# Mutating a nanobody against ribonuclease P protein

The target is the ribonuclease P protein component from the Parcubacteria group.

Target sequence: MKNSLSQDKDILRVLKQRPLFFPYFTVKMANNNEKTYRYTIIISKKAHKLAVQRNKIKRRIRAIINGNQEKIRICDFVISVKKQVYNIEPQQQREEIRKILLKSKILNV

Starting nanobody, numbered sequentially along the chain: QVQLVESGGGLVQVGGSLRLSCVVSGSIDDDYVIGWYRQAPGKRREMVADIADSGITEYAGSVKGRFTISRDNAKKTSYLQMNNVKPEDTGVYYCRLFIARGYWGQGTQVTVSS

Predicted complex (target, then binder):
Amino acid sequence: MKNSLSQDKDILRVLKQRPLFFPYFTVKMANNNEKTYRYTIIISKKAHKLAVQRNKIKRRIRAIINGNQEKIRICDFVISVKKQVYNIEPQQQREEIRKILLKSKILNV
Amino acid sequence: QVQLVESGGGLVQVGGSLRLSCVVSGSIDDDYVIGWYRQAPGKRREMVADIADSGITEYAGSVKGRFTISRDNAKKTSYLQMNNVKPEDTGVYYCRLFIARGYWGQGTQVTVSS
């Protein structure tokens, strides 16, 4: 996938960074030497046992990132999903995703 | 507060094996990376291996194929299995926890003799 942070060394480098904590997500970021942003989304089975449900939230995050791609800061980032995200409705999930992208400065406006 | 306790160091013969352990205690809300680092006399501390909650690992080139890092998340413990040890593996081995603030253990000595 385009803009994927896929190599283990790169994922680990970002995972070692200081976290930004949010109610439903944690965000970690690092500068990169690339021409574009790269990211990965982490959801453990502890957040939700069903793969279908884990994939739904991943798709929502990807859709919002893709819809704003011109406004995304050039960096590597990891979004970790907390189980509490399943306590809110999909519309609110989308709002929270946009909120964390703005507050973390991943999304420029 | 978070504490890291390394154990399992000691004397080992060239070509031998040793298993180090790092126990994490205290309250940790987040997923975290555990790293193993080592420092030989007169040298800077260097990365040996890292492991994420998910099981993703990375190794220094000098230990790849000989050392294996693992973790037991239920026990909050990381293991470093050192096989086919060489004299250059001699040093103090530290575990490090990567969360909002980096934490180091006190270290455990590994000495490789012929």

Nothing here is measured in a lab: every structure is computed, and each effect is judged from the predicted quality of the interface.

## D50->I and T57->K

This pair of CDR2 mutations underperforms the starting nanobody in silico. Originally, the binder's D50 rests against target L12 and K16 and forms a salt bridge with the lysine, while binder T57 only grazes target D8 and L12. The mutant cannot be placed reliably on the target.

Isoleucine cannot form that salt bridge, and K57 adds positive charge near a lysine-rich helix. Either could account for the loss. The starting sequence remains the current lead.

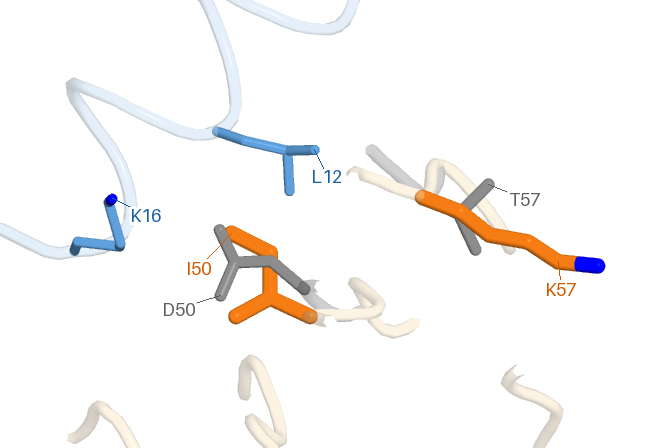
D50->I and T57->K beside target L12 and K16, with old side chains in gray, new ones in orange and target residues in blue. These views use one predicted model apiece and draw its polar contacts as dashes; the discussion ignores those that don't recur across predictions.

## D31->L and E58->D

The modelled interface deteriorates sharply with these two mutations. In the current lead, D31 in CDR1 brushes target K28, and E58 in CDR2 lies against target K9. The mutant has no trustworthy binding pose.

Leucine removes a negative charge near one lysine, and aspartate shortens the reach toward the other. This mutant alone cannot tell us which matters more, and neither is kept.

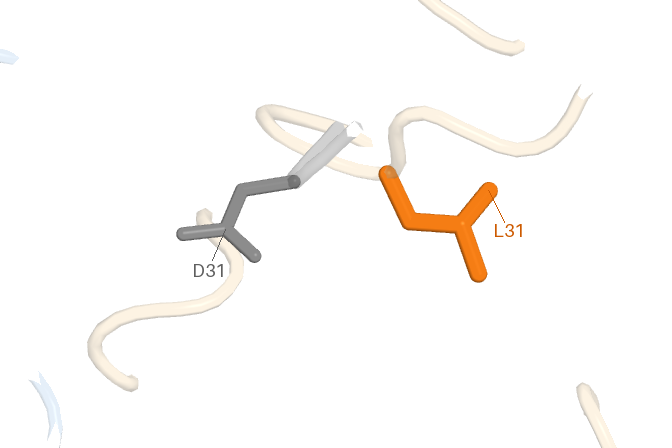
D31->L, with the mutant laid onto the earlier design's pose and no target residue close enough to draw.

## V33->E, I51->F, I56->H and F98->W

Together, these four are expected to reduce affinity severely. In the current lead, V33 in CDR1 sits against target L12, L15 and K16. In CDR2, I56 covers target D8, I11 and L12, and I51 just reaches L12. F98 in CDR3 leans on target K16.

No dependable pose emerges for the mutant. Glutamate and histidine bring polar groups to a largely hydrophobic helix face, which is a plausible cause, though the larger rings at binder positions 51 and 98 may also fit poorly. The set is discarded.

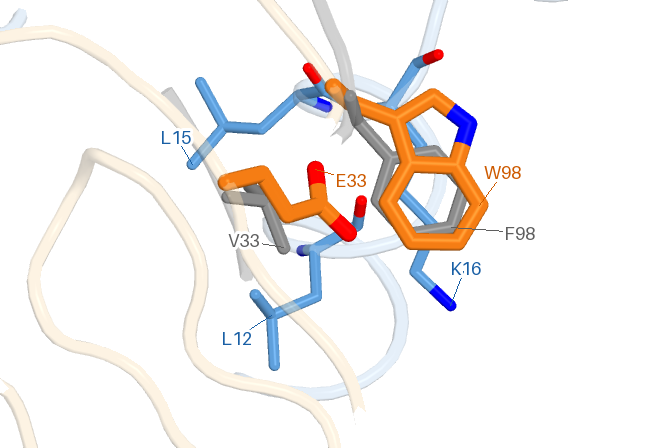
V33->E and F98->W near target L12, L15 and K16, with the mutant laid onto the earlier design's pose.

## A52->I and E58->F

This CDR2 double mutant is predicted to diminish binding greatly. The binder's small A52 lightly touches target L12 and L15, and its E58 meets target K9. With both replaced, the position of the nanobody becomes uncertain.

A hydrophobic side chain next to leucines sounds attractive, but branched isoleucine may need more room than alanine leaves. Phenylalanine also puts a rigid ring where a flexible polar side chain was. The effects cannot be separated, and the current lead stays.

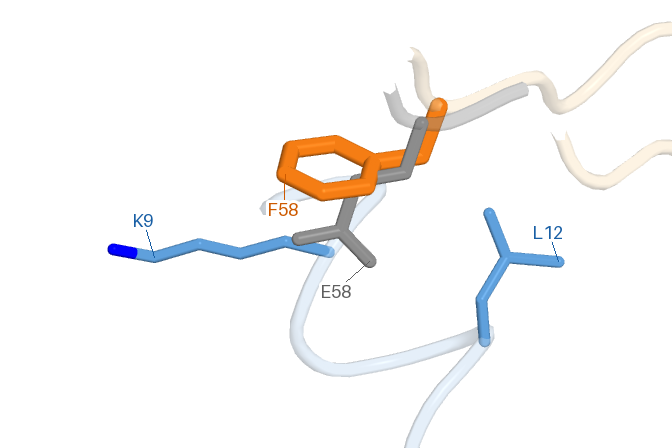
E58->F next to target K9 and L12.

## A100->E

This CDR3 mutation leaves predicted binding essentially unchanged. The binder's A100 sits against target P19, in a loop, whereas E100 only skims R18 and P19. Glutamate could in principle pair with the arginine, but no salt bridge appears. The position seems to tolerate the charge without profiting from it, so alanine stays.

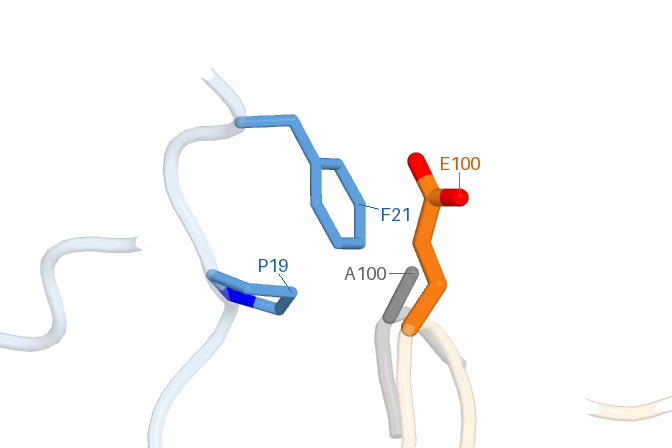
A100->E alongside target P19 and F21.

## I56->P

Proline at this CDR2 position is expected to hurt. The binder's I56 lies across D8, I11 and L12 on the target helix, and the mutant no longer settles into a reliable pose.

As a single mutation, this shows that position 56 matters in its own right. Proline offers less hydrophobic reach and also restricts the backbone, so the cause could be lost packing, a distorted loop or both. Isoleucine is retained.

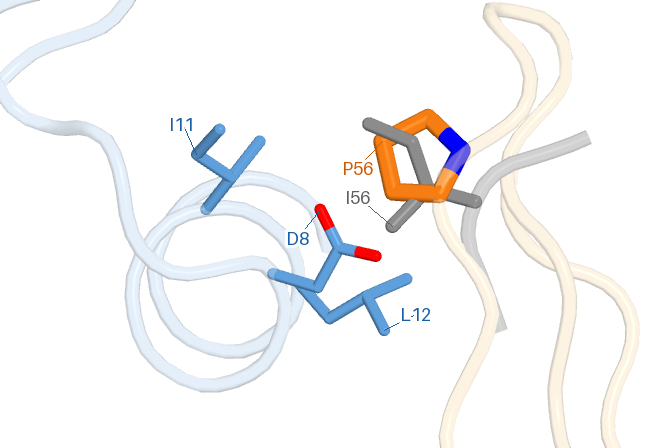
I56->P facing target D8, I11 and L12.

## I99->L

This CDR3 mutant outperforms the current lead in silico. Both isoleucine and leucine make only glancing contact with target P19, so the contacts do not explain the gain. Moving the branch point away from the backbone may let the loop sit more comfortably, but that is a guess. I99->L is carried forward, and this mutant becomes the current lead.

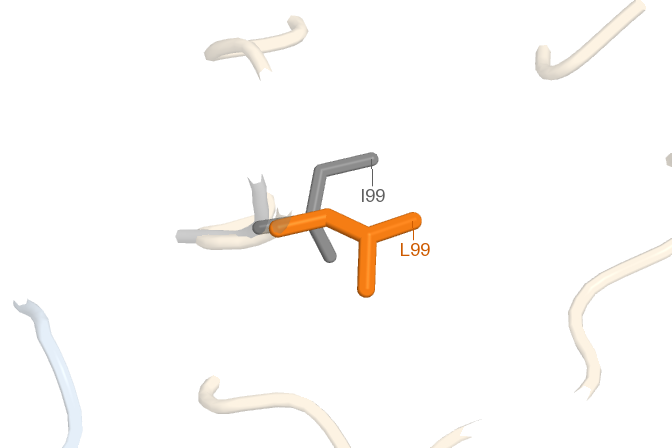
I99->L, with no target residue near enough to be shown.

## D31->L

On its own, this CDR1 mutation is expected to reduce affinity substantially. The binder's D31 has only a faint contact with target K28, yet replacing it leaves no credible pose.

So in this background, D31->L is damaging without any help from E58->D. The aspartate might contribute long-range attraction to the basic target, or the surrounding loops as they stand might not accommodate leucine. The mutant is dropped.

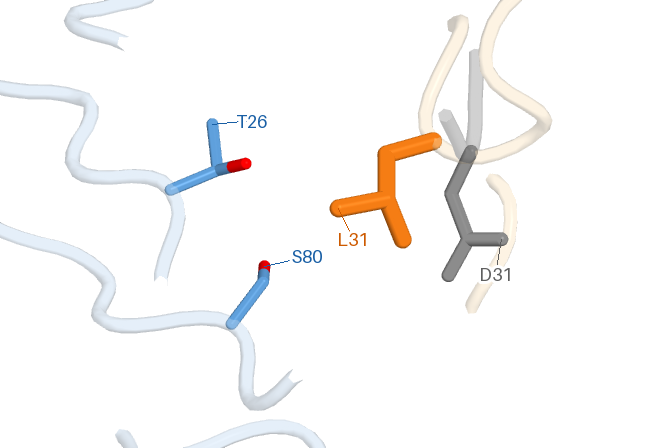
D31->L near target T26 and S80, with the mutant laid onto the earlier design's pose.

## S54->R

The modelled interface deteriorates with this CDR2 mutation. The binder's S54 has no consistent contact with the target, and R54 just reaches I42 on a target strand. That light touch does not explain the decline. Perhaps, in this setting, it is too little to repay the cost of accommodating a long, charged side chain. The current lead is unchanged.

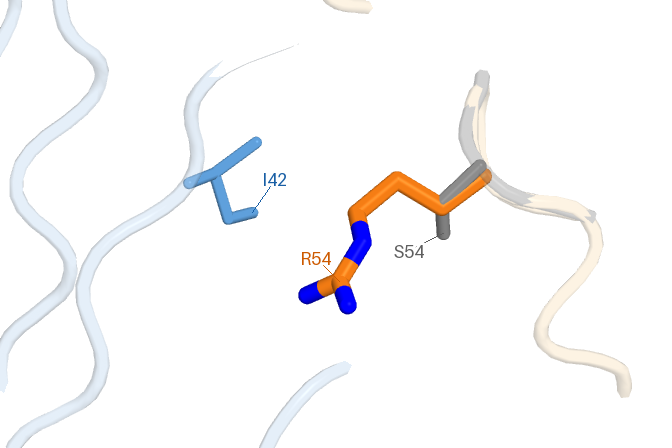
S54->R beside target I42.

## I34->M, I56->S, E58->D and A100->F

This combination underperforms the current lead by a wide margin in silico. Of the binder residues replaced, I34 in CDR1 has no regular target contact, I56 covers target D8, I11 and L12, and E58 grazes K9, L12 and K16. A100 now lies against target P19 and F21, with a backbone hydrogen bond to R18.

The mutant cannot be positioned with confidence. Losing the hydrophobic I56 is a reasonable suspect given the proline result, but phenylalanine could also crowd the target loop, and the other mutations may contribute. None is kept.

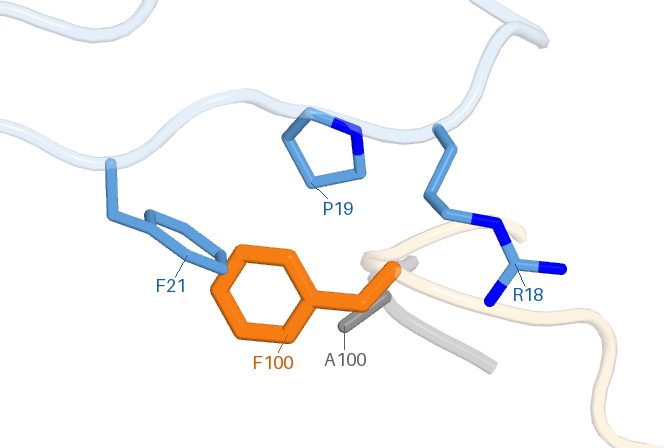
A100->F near target R18, P19 and F21, with the mutant laid onto the earlier design's pose.

## D31->L, Y32->S, D53->S and S54->R

These four mutations in CDR1 and CDR2 are together predicted to boost binding. Where D31 only brushed target K28, the binder's L31 nestles against L15, T26, K28, I42 and S80, and its backbone hydrogen-bonds to K28. Binder R54 now rests firmly on target I42. Binder positions 32 and 53 make no lasting target contact before or after.

Leucine suits this patch, where the target's helix meets its strands and offers nonpolar surface. Some contacts are given up in exchange: binder D30 leaves target F21, and binder A100 no longer sits against P19.

The striking part is that D31->L and S54->R each hurt the prediction when made alone. They may depend on each other, or the two serines may free the loops to adopt a different fit. No single mutation can take the credit, and all four join the current lead.

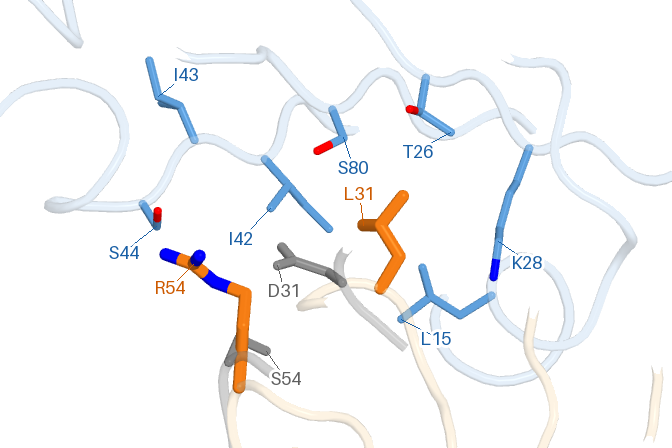
D31->L and S54->R among target L15, T26, K28, I42 and S80.

## S32->D, R54->S, E58->D and L99->I

This set is expected to hurt considerably. Returning binder position 54 to serine removes its contact with target I42. The rest looks much the same: binder position 32 stays clear of the target, D58 meets K9 as E58 does, and I99 skims Q17 and P19 as L99 does.

The lost I42 contact is the visible difference, but the mutant also undoes the earlier gain at position 99 and puts a charge beside the binder's L31. The penalty may well be shared, and the current lead stands.

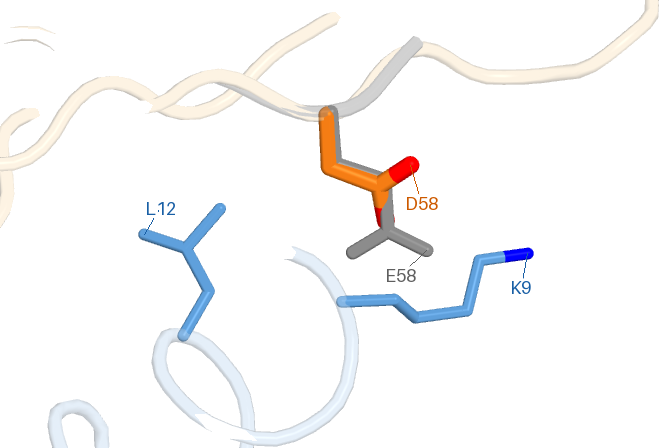
E58->D next to target K9 and L12.

## D30->S

This CDR1 mutant underperforms in silico. In the current lead, D30 lightly touches target S44 and S80, while S30 has no persistent contact. Such marginal contacts are a thin explanation. The aspartate may also help shape the loop that presents L31, or complement the target's overall positive charge. D30 stays.

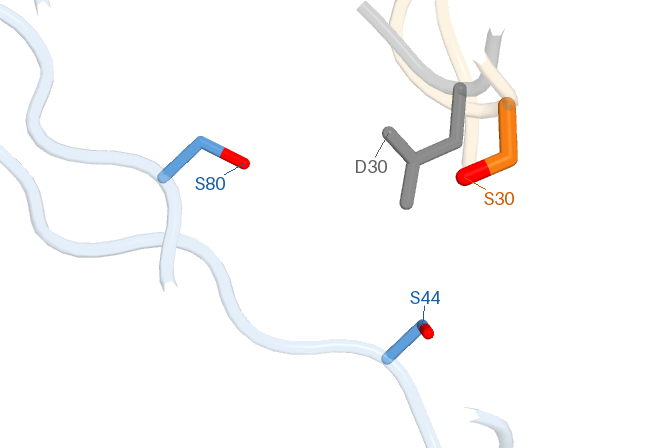
D30->S near target S44 and S80.

## A52->L

Leucine at this CDR2 position is predicted to diminish binding. Locally it looks fine: A52 only grazes target L12 and L15, whereas L52 presses against L15, and binder T57 gains a backbone hydrogen bond to target D8.

The cost appears in CDR1, where the binder's L31 loses its packing with target T26 and K28 and its hydrogen bond to K28. The extra bulk probably shifts the nanobody away from that more valuable site, which would also fit the earlier A52->I mutant. Alanine is kept.

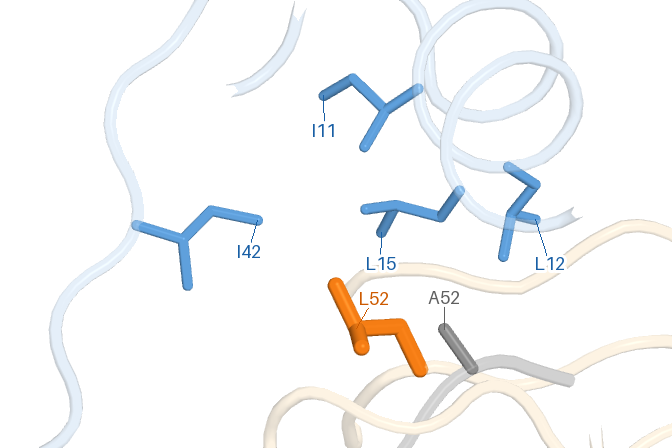
A52->L among target I11, L12, L15 and I42.

## E58->Q and G102->S

The modelled interface improves with this pair. In CDR2, the binder's E58 lies against target K9, while Q58 rests on L12 instead. Position 102 in CDR3 has no stable target contact as either glycine or serine.

Glutamine keeps glutamate's length without its charge, which may make it a better neighbor for leucine. Serine could help indirectly by stiffening CDR3, so the gain belongs to the pair. Both are carried into the current lead.

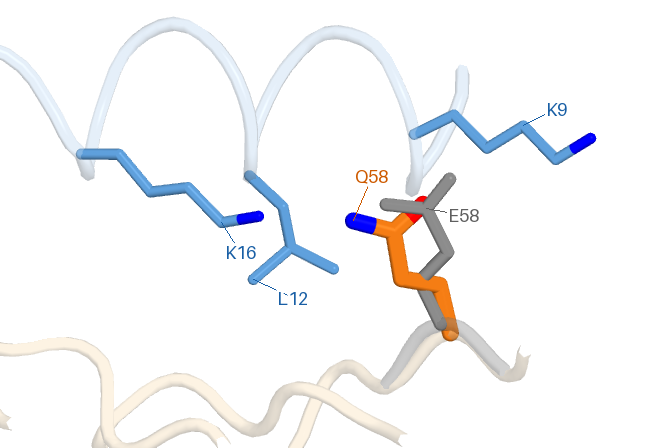
E58->Q beside target K9, L12 and K16.

## D30->S with Q58 and S102 in place

On the updated lead, this CDR1 mutation is expected to reduce affinity sharply. The binder's D30 brushes target S44 and S80, and S30 keeps only the faint touch on S80. The penalty is larger than before, and so small a contact change hardly accounts for it. A role in loop shape or overall charge again seems plausible, and D30 is retained.

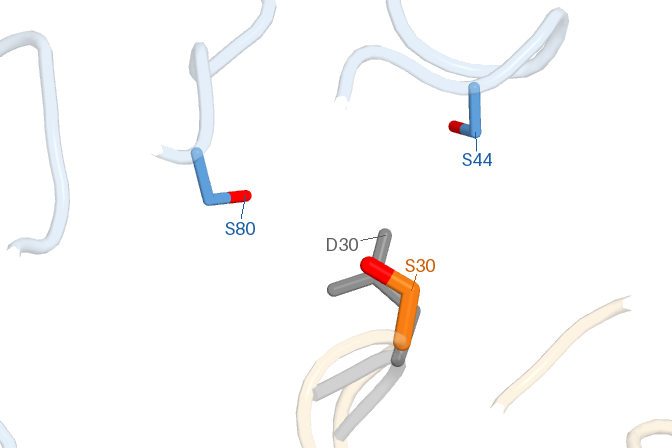
D30->S with target S44 and S80 shown.

## The final design

The best design overall is the lead produced by E58->Q and G102->S, which also carries D31->L, Y32->S, D53->S, S54->R and I99->L. It far outperforms the starting nanobody in silico, and its interface is predicted with confidence.

Final sequence: QVQLVESGGGLVQVGGSLRLSCVVSGSIDDLSVIGWYRQAPGKRREMVADIASRGITQYAGSVKGRFTISRDNAKKTSYLQMNNVKPEDTGVYYCRLFLARSYWGQGTQVTVSS

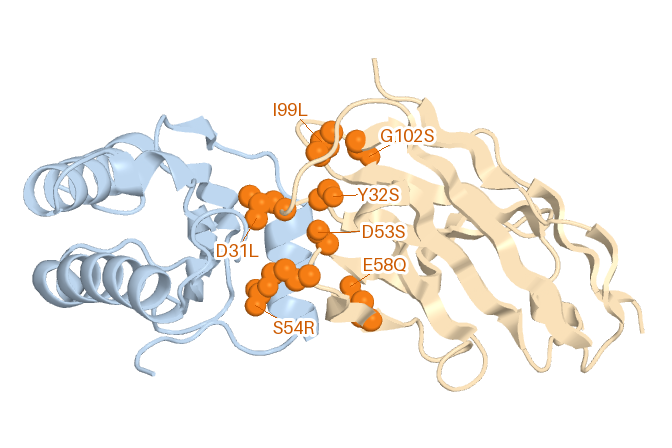
The whole final complex, with the target in pale blue, the binder in pale orange and the side chains that differ from the start as orange spheres.

## What this target wants from a binder

The predictions favor hydrophobic coverage of the target helix around I11, L12 and L15, supplied by the binder's V33 and I56, with the long, neutral Q58 also against L12. Target K16 is met by an acidic partner, binder D50, and an aromatic one, F98.

On the neighboring strands, they favor leucine at binder position 31, packed between the helix and target T26, K28, I42 and S80, with its backbone bonded to K28. The long side chain of R54 covers target I42. These two are favored only as a package with S32 and S53. Binder D30 and L99 are also preferred, despite little direct contact.

The predictions argue against bulk at binder position 52, proline at 56 and serine at 30. Polar replacements for V33 or I56, loss of D50, and aspartate or phenylalanine at 58 also look risky, though each appears only alongside other mutations.